Engineer: The target is an Lrp/AsnC family transcriptional regulator from Vannielia litorea.

Target sequence: MSDSPKKAYPFDQVDRQILRALQRDASLSQRGLADAVGLSQSACWRRLTAMREAGVIAGQTIRLDPAAVGLGLTVFMMIRTRHHSAAWLALFRRTIGNIPNVIDFYRIAGDYDYMFKVVAEDMNDFDRVYRQIIDKVELDAVTSYITMEAIADHRDLPI

Starting minibinder sequence: SEYKKLGAGLFNALEVVEQMMGVGDTPELRYFRREIKKYMRKYKRGEVTEKDKVEIEKLLKKALDYVFDMIKEFQAQ

Predicted starting complex, target first:
Amino acid sequence: MSDSPKKAYPFDQVDRQILRALQRDASLSQRGLADAVGLSQSACWRRLTAMREAGVIAGQTIRLDPAAVGLGLTVFMMIRTRHHSAAWLALFRRTIGNIPNVIDFYRIAGDYDYMFKVVAEDMNDFDRVYRQIIDKVELDAVTSYITMEAIADHRDLPI
Amino acid sequence: SEYKKLGAGLFNALEVVEQMMGVGDTPELRYFRREIKKYMRKYKRGEVTEKDKVEIEKLLKKALDYVFDMIKEFQAQ
């Protein structure tokens, strides 16, 4: 739990070098990382430990190629909700959060209230997800945008 | 409900077909758009029969398969 949620971590240039290296290759050993940034292993480890304890490093996972795993279709859905009670919105968020094809879920400003990134095997699989959403929740408007090409996706953060 | 899901399918397919007409307007897309609109009118009037439901799902599958083929062809360029 952070006790200073509004203030960014005070990175120096060495911290940034460490994070850049890890964003490129998180499988680096402690020695490999230290060598890549020009530090002793102990100095690198202390900096890394501090950043982990501060919550800067959110976790470690693997990245999958969506096409290689048969999920080569991405569709962005824009949603406007009809209901605005706290109870309804909580149910809506849980319902959408339980659909595994929705991999990103944002509340947004403007004419729409939410945006989803949906991954699917093909258009029929997307249609199944679409109908599931419409069946489970009462929505004012839904607009979907088919992606024709993922030009750049999940790029490193520019620290 | 199953009827509500059918309506959702019609609306989704129409939107998808119309978006793809912006990518490439083909006689097949124009055919699908016309047929989907016909069934959407029946749906809005509550006049969809059990036979219509079968024909609608066949139509939607063909339209969605065609759109996905267009997307794959675009990606292969």

Analyst: All structures and binding outcomes here are computed predictions, with no experimental measurement behind them.

Engineer: Binder Lys5, in helix 1, rests against target Arg131 and Asp135. Does p.Lys5Gln give the target a stronger partner than the starting design, our baseline?

Analyst: No, a predicted equivalent, so the baseline stays. Glutamine touches the same residues, suggesting the positive charge is dispensable, although binder Lys4 loses its grip on target Ile134.

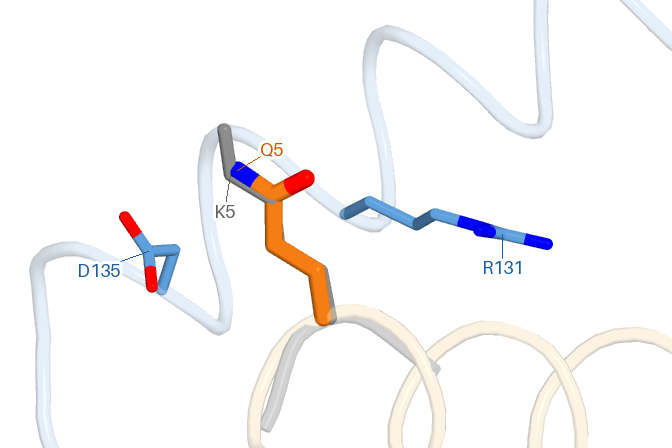
The p.Lys5Gln edit near target Arg131 and Asp135, with the old side chain gray, the new one orange and target residues blue. Only one of the repeated predictions is pictured each time, with dashes for its possible hydrogen bonds; the text counts only contacts that most of the models share.

Engineer: Binder Asn12, in helix 1, hydrogen-bonds to target Asp127 and touches Tyr130. Could p.Asn12Leu give a tighter hold?

Analyst: Yes, a tighter predicted hold, and this becomes the baseline. Leucine gives up the hydrogen bond but lies against target Phe126, Asp127 and Tyr130. Covering that aromatic patch probably outweighs both the bond and the contacts lost from binder Met20 to target Ile146 and binder Ile71 to target Met123.

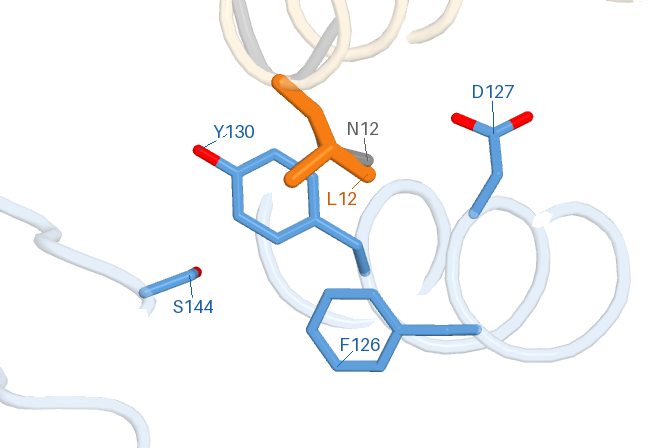
The p.Asn12Leu edit beside target Phe126, Asp127 and Tyr130.

Engineer: What would you expect from p.Lys5Tyr, replacing the lysine that meets target Arg131 and Asp135?

Analyst: Expect much weaker binding, so we keep lysine. Tyrosine retains both contacts and hydrogen-bonds to Asp135, but binder Ser1 loses its backbone bond to that residue and binder Ala8 loses touch with Arg131. The bulky ring may unsettle its neighbours.

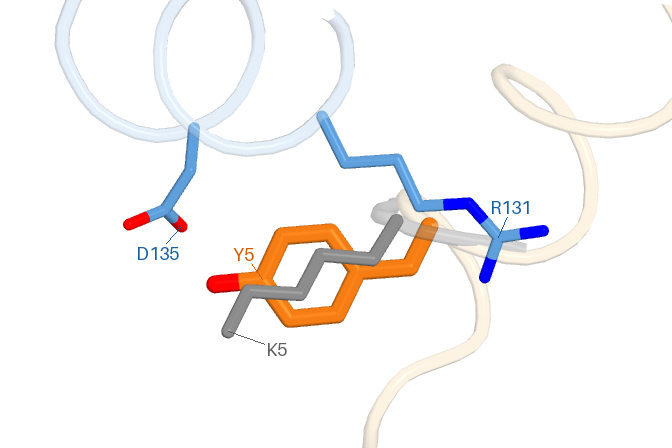
The p.Lys5Tyr edit beside target Arg131 and Asp135.

Engineer: Binder Lys4, in helix 1, leans on target Ile134 and hydrogen-bonds to its backbone. Does p.Lys4Leu tend to improve or spoil binding?

Analyst: It tends to spoil predicted binding, and is dropped. Leucine still touches Ile134, but its hydrocarbon side chain cannot donate a hydrogen bond, which likely explains the decline.

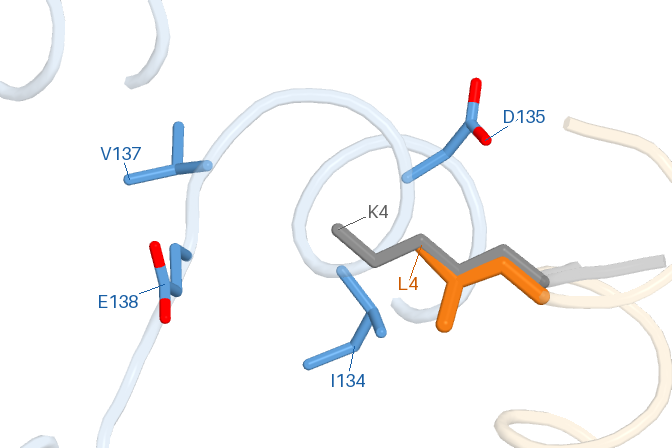
The p.Lys4Leu edit near target Ile134 and Asp135.

Engineer: Binder Gln75, in helix 3, only grazes target Gly72 and Met148 in the baseline. How does p.Gln75Arg compare in affinity?

Analyst: It outperforms the baseline in the predictions and replaces it. Arginine hydrogen-bonds to the backbones of both loop residues. Its length and branched, donor-rich tip probably let it bridge them.

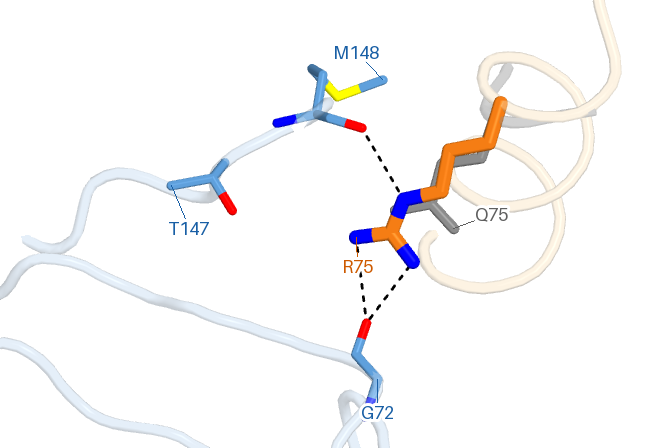
The p.Gln75Arg edit beside target Gly72 and Met148.

Engineer: Binder Lys5 still lies against target Arg131 and Asp135. Would you expect p.Lys5Leu to help engagement?

Analyst: No, predicted engagement seems unaffected, and the baseline stands. Leucine keeps both contacts, while binder Ala8 loses Arg131. Apparently this position tolerates a nonpolar side chain of moderate size.

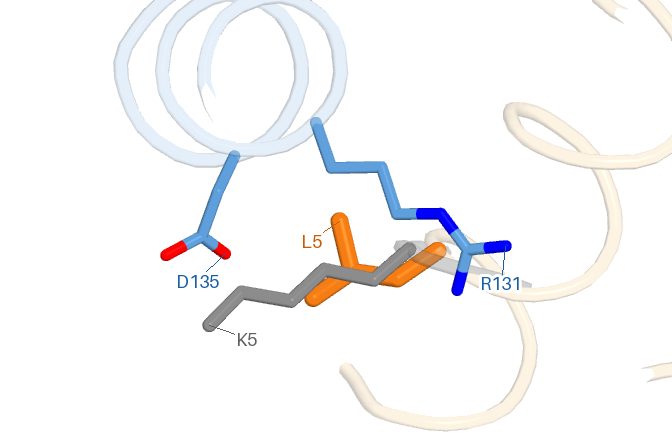
The p.Lys5Leu edit beside target Arg131 and Asp135.

Engineer: With Arg75 now in the binder, does p.Lys5Tyr, at that same contact with target Arg131 and Asp135, make a stronger partner?

Analyst: No, the model gives a weaker one, so lysine remains. This time tyrosine touches only Arg131. As glutamine and leucine are both tolerated, the rigid ring seems a likelier problem than the missing charge.

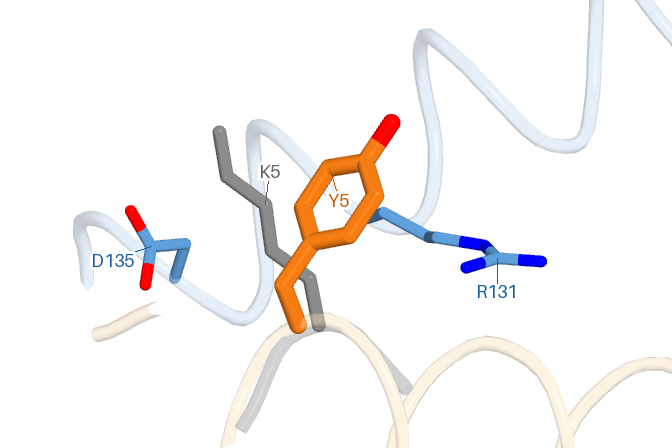
The p.Lys5Tyr edit near target Arg131 and Asp135.

Engineer: Binder Gln19, in helix 1, hydrogen-bonds to the backbone of target Ser144 and Ile146. Could p.Gln19Leu tighten the hold?

Analyst: No, the predicted hold is looser, and we keep glutamine. Leucine merely brushes those residues, and a new contact between binder Phe68 and target Gly72 does not compensate. An amide can both donate and accept hydrogen bonds, which probably suits this strand's exposed backbone.

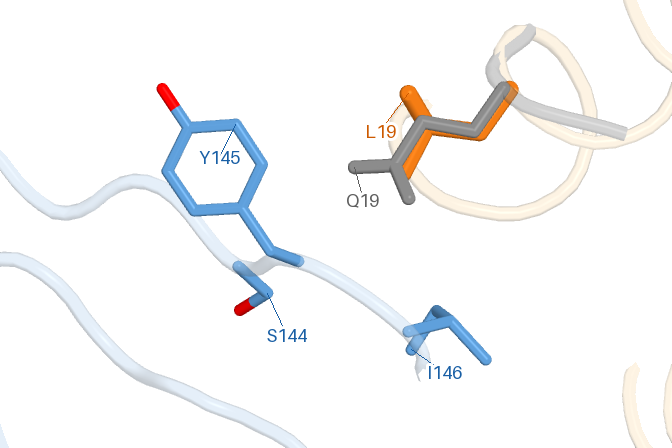
The p.Gln19Leu edit beside target Ser144, Tyr145 and Ile146.

Engineer: Binder Ala8, in helix 1, nestles against target Tyr130, Arg131 and Ile134. What would you expect from p.Ala8Lys?

Analyst: Expect far weaker binding, so alanine stays. The new lysine touches Ile134 and bonds to its backbone, but loses Tyr130 and Arg131. Binder Lys4 also loses Ile134, and binder Lys5 loses Arg131. The site likely has room for only a small side chain.

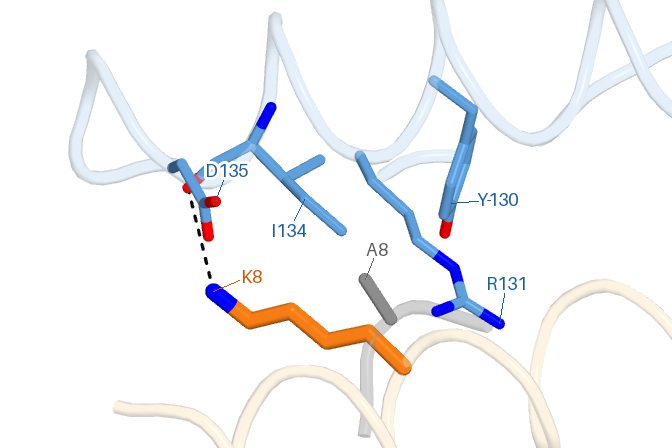
The p.Ala8Lys edit among target Tyr130, Arg131, Ile134 and Asp135.

Engineer: Binder Leu60, in helix 3, makes only glancing contact with target Arg131. Does p.Leu60Gln improve or spoil binding?

Analyst: It is predicted to spoil it badly, and is set aside. Glutamine hydrogen-bonds to target Asp127 and Arg131, yet Arg131 loses its salt bridge with binder Glu57 and its contacts with binder Lys5 and Ala8. The new bonds may draw the arginine away from a better arrangement.

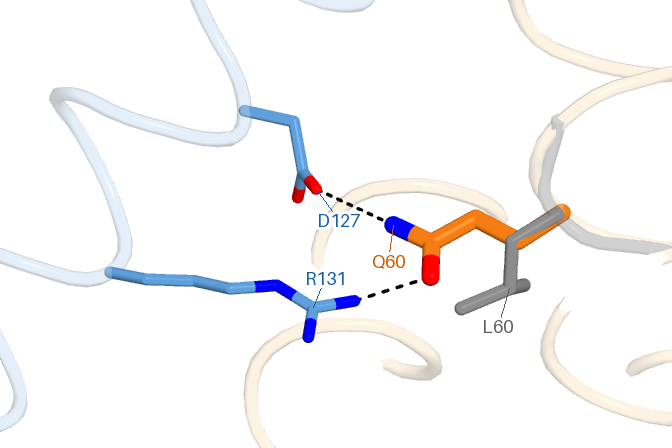
The p.Leu60Gln edit beside target Asp127 and Arg131.

Engineer: Binder Leu64, in helix 3, sits against target Met123, Asn124 and Asp127. How does the p.Leu64Ile variant compare?

Analyst: Its predicted affinity falls far short of the baseline, which stands. Isoleucine touches the same residues, though binder Val67 loses target Met123. The contacts hardly explain so large a drop, but branching next to the backbone may fit this helical site poorly.

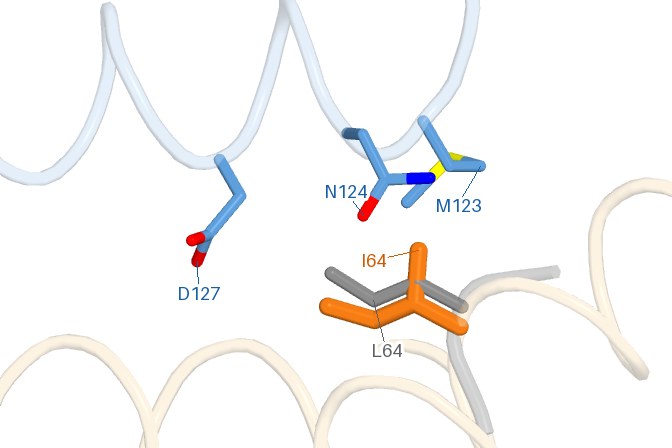
The p.Leu64Ile edit beside target Met123, Asn124 and Asp127.

Engineer: Binder Glu15, in helix 1, lies along target Thr143 and Ser144 and hydrogen-bonds to the Ser144 backbone. Would p.Glu15Ser help engagement?

Analyst: No, it should hinder it, by the predictions, so glutamate stays. Serine only skims Ser144. Although polar, it is probably too short to reach the strand and make the bond.

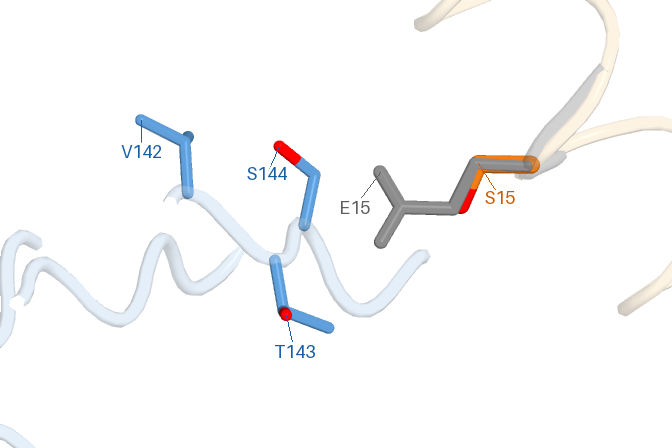
The p.Glu15Ser edit near target Thr143 and Ser144.

Engineer: Binder Phe68, in helix 3, contacts target Leu73, Asp122 and Met123. Does p.Phe68Lys make a stronger partner?

Analyst: No, a weaker predicted partner, and we retain phenylalanine. Lysine forms a salt bridge with Asp122 but leaves Leu73 and Met123, while binder Ile71 loses target Ile146. The charge pair seemingly cannot repay the lost hydrophobic contact.

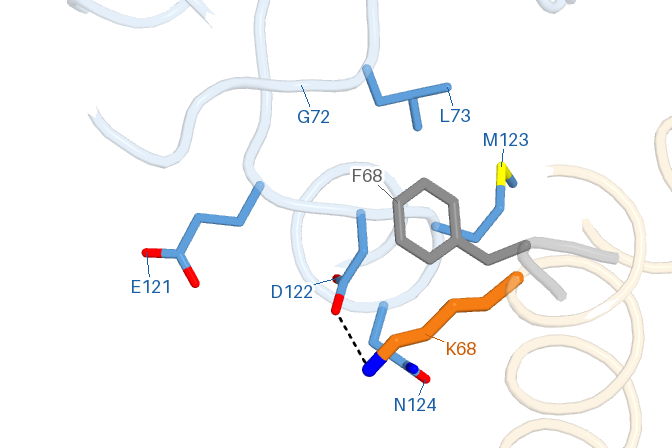
The p.Phe68Lys edit near target Leu73, Asp122 and Met123.

Engineer: Binder Met20, in helix 1, touches target Met148. Could p.Met20Phe give a tighter hold?

Analyst: No, the modelled hold stays similar, leaving the baseline unchanged. The ring reaches both Ile146 and Met148 on the target, but binder Ile71 loses both, and binder Gln19 loses its bond to Ile146. The gains and losses appear to cancel.

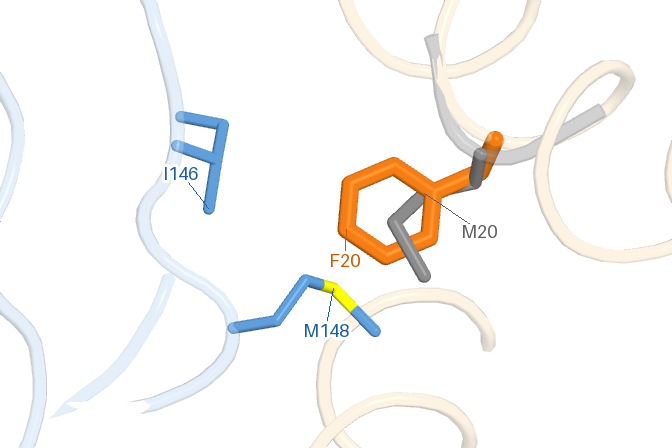
The p.Met20Phe edit beside target Ile146 and Met148.

Engineer: Binder Leu12 covers target Phe126, Asp127 and Tyr130. What would you expect from p.Leu12Val?

Analyst: Expect much weaker binding, so leucine stays. Valine keeps the aromatic contacts but loses Asp127. Binder Lys5 also loses target Arg131, and binder Phe68 loses target Leu73. Being hydrophobic is apparently not enough, since valine is shorter and less comfortable in a helix.

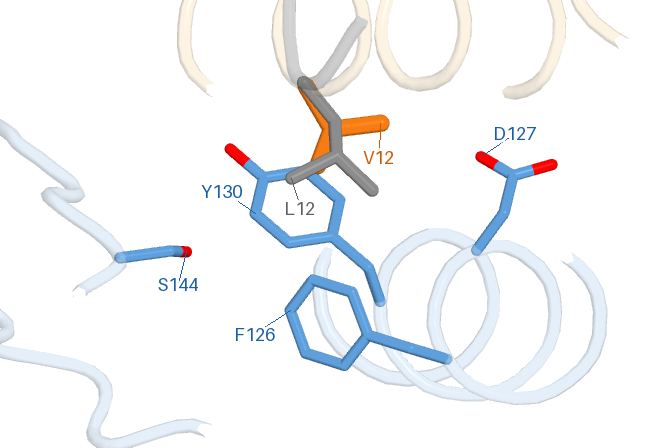
The p.Leu12Val edit beside target Phe126, Asp127 and Tyr130.

Engineer: Binder Leu64 still meets target Met123, Asn124 and Asp127. Does p.Leu64His improve or spoil binding?

Analyst: It is predicted to improve it, and becomes the baseline. Histidine touches Met123 and Asp127 but not Asn124, and binder Phe68 gains target Gly72. No new hydrogen bond accounts for this. A flat, polar ring may suit this partly charged surface, and like leucine it avoids isoleucine's branching next to the backbone.

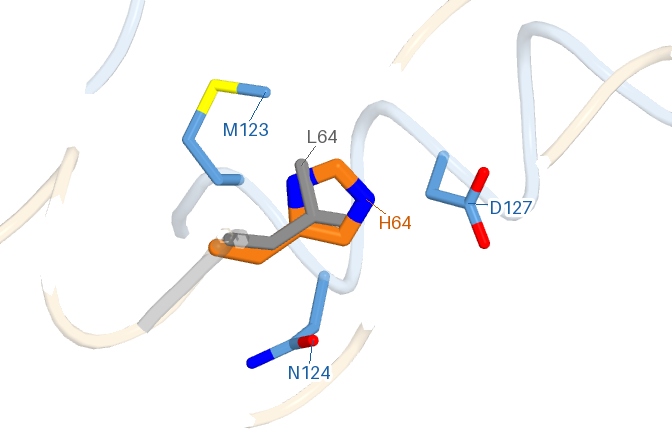
The p.Leu64His edit beside target Met123, Asn124 and Asp127.

Engineer: Binder Asp52, in helix 3, has no consistent contact with the target. How does p.Asp52Glu compare?

Analyst: It closely matches the baseline in predicted affinity and is not adopted. Glutamate also stays clear of the target, so an edit that preserves the charge likely has little to alter.

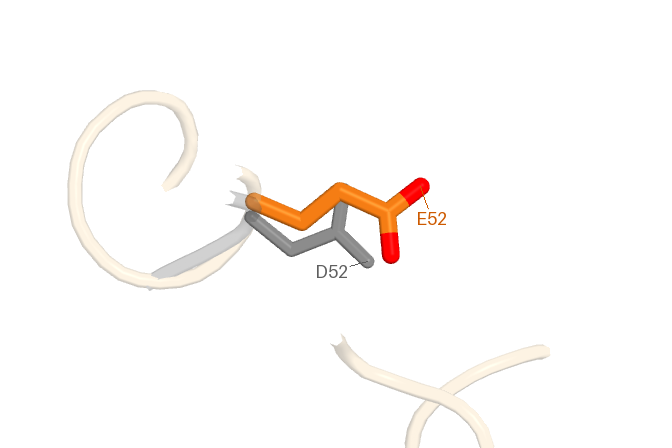
The p.Asp52Glu edit, with no target residue close enough to be drawn.

Engineer: Which design is best overall?

Analyst: The one carrying p.Asn12Leu, p.Leu64His and p.Gln75Arg. It is predicted to bind far better than the starting design, with a confidently modelled interface.

Final sequence: SEYKKLGAGLFLALEVVEQMMGVGDTPELRYFRREIKKYMRKYKRGEVTEKDKVEIEKLLKKAHDYVFDMIKEFRAQ

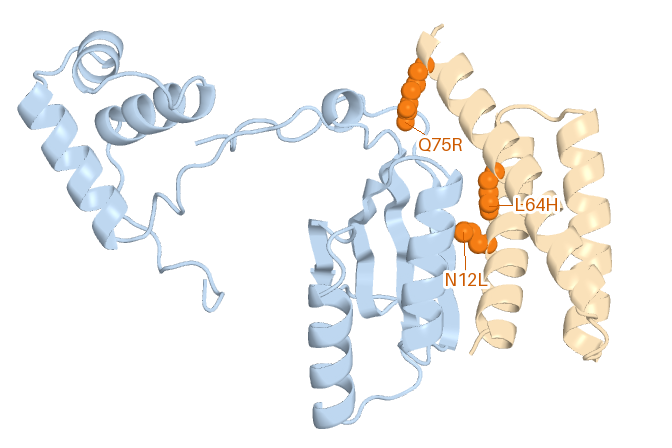
The whole final complex, with the target pale blue, the binder pale orange and side chains that differ from the start as orange spheres.

Engineer: What does this target want from a binder?

Analyst: The predictions favor close-fitting side chains on binder helices 1 and 3. Against the target's helical surface, they prefer small Ala8, Leu12 over Phe126 and Tyr130, His64 against Met123 and Asp127, and aromatic Phe68 near Leu73 and Asp122. Binder Val16, Met20, Ile71 and Phe74 add hydrophobic cover around target Ile146 and Met148, though only position 20 is varied among them.

Where the target offers backbone, they favor long polar side chains: binder Lys4 to Ile134, Glu15 to Ser144, Gln19 to Ser144 and Ile146, and Arg75 to Gly72 and Met148. Binder position 5 accepts lysine, glutamine or leucine.

They disfavor tyrosine at binder position 5, a long side chain at 8, valine at 12, isoleucine at 64, and removing the backbone bonds at 4, 15 or 19. They also warn against gaining a polar bond at the expense of existing contacts, as with glutamine at 60 or lysine at 68.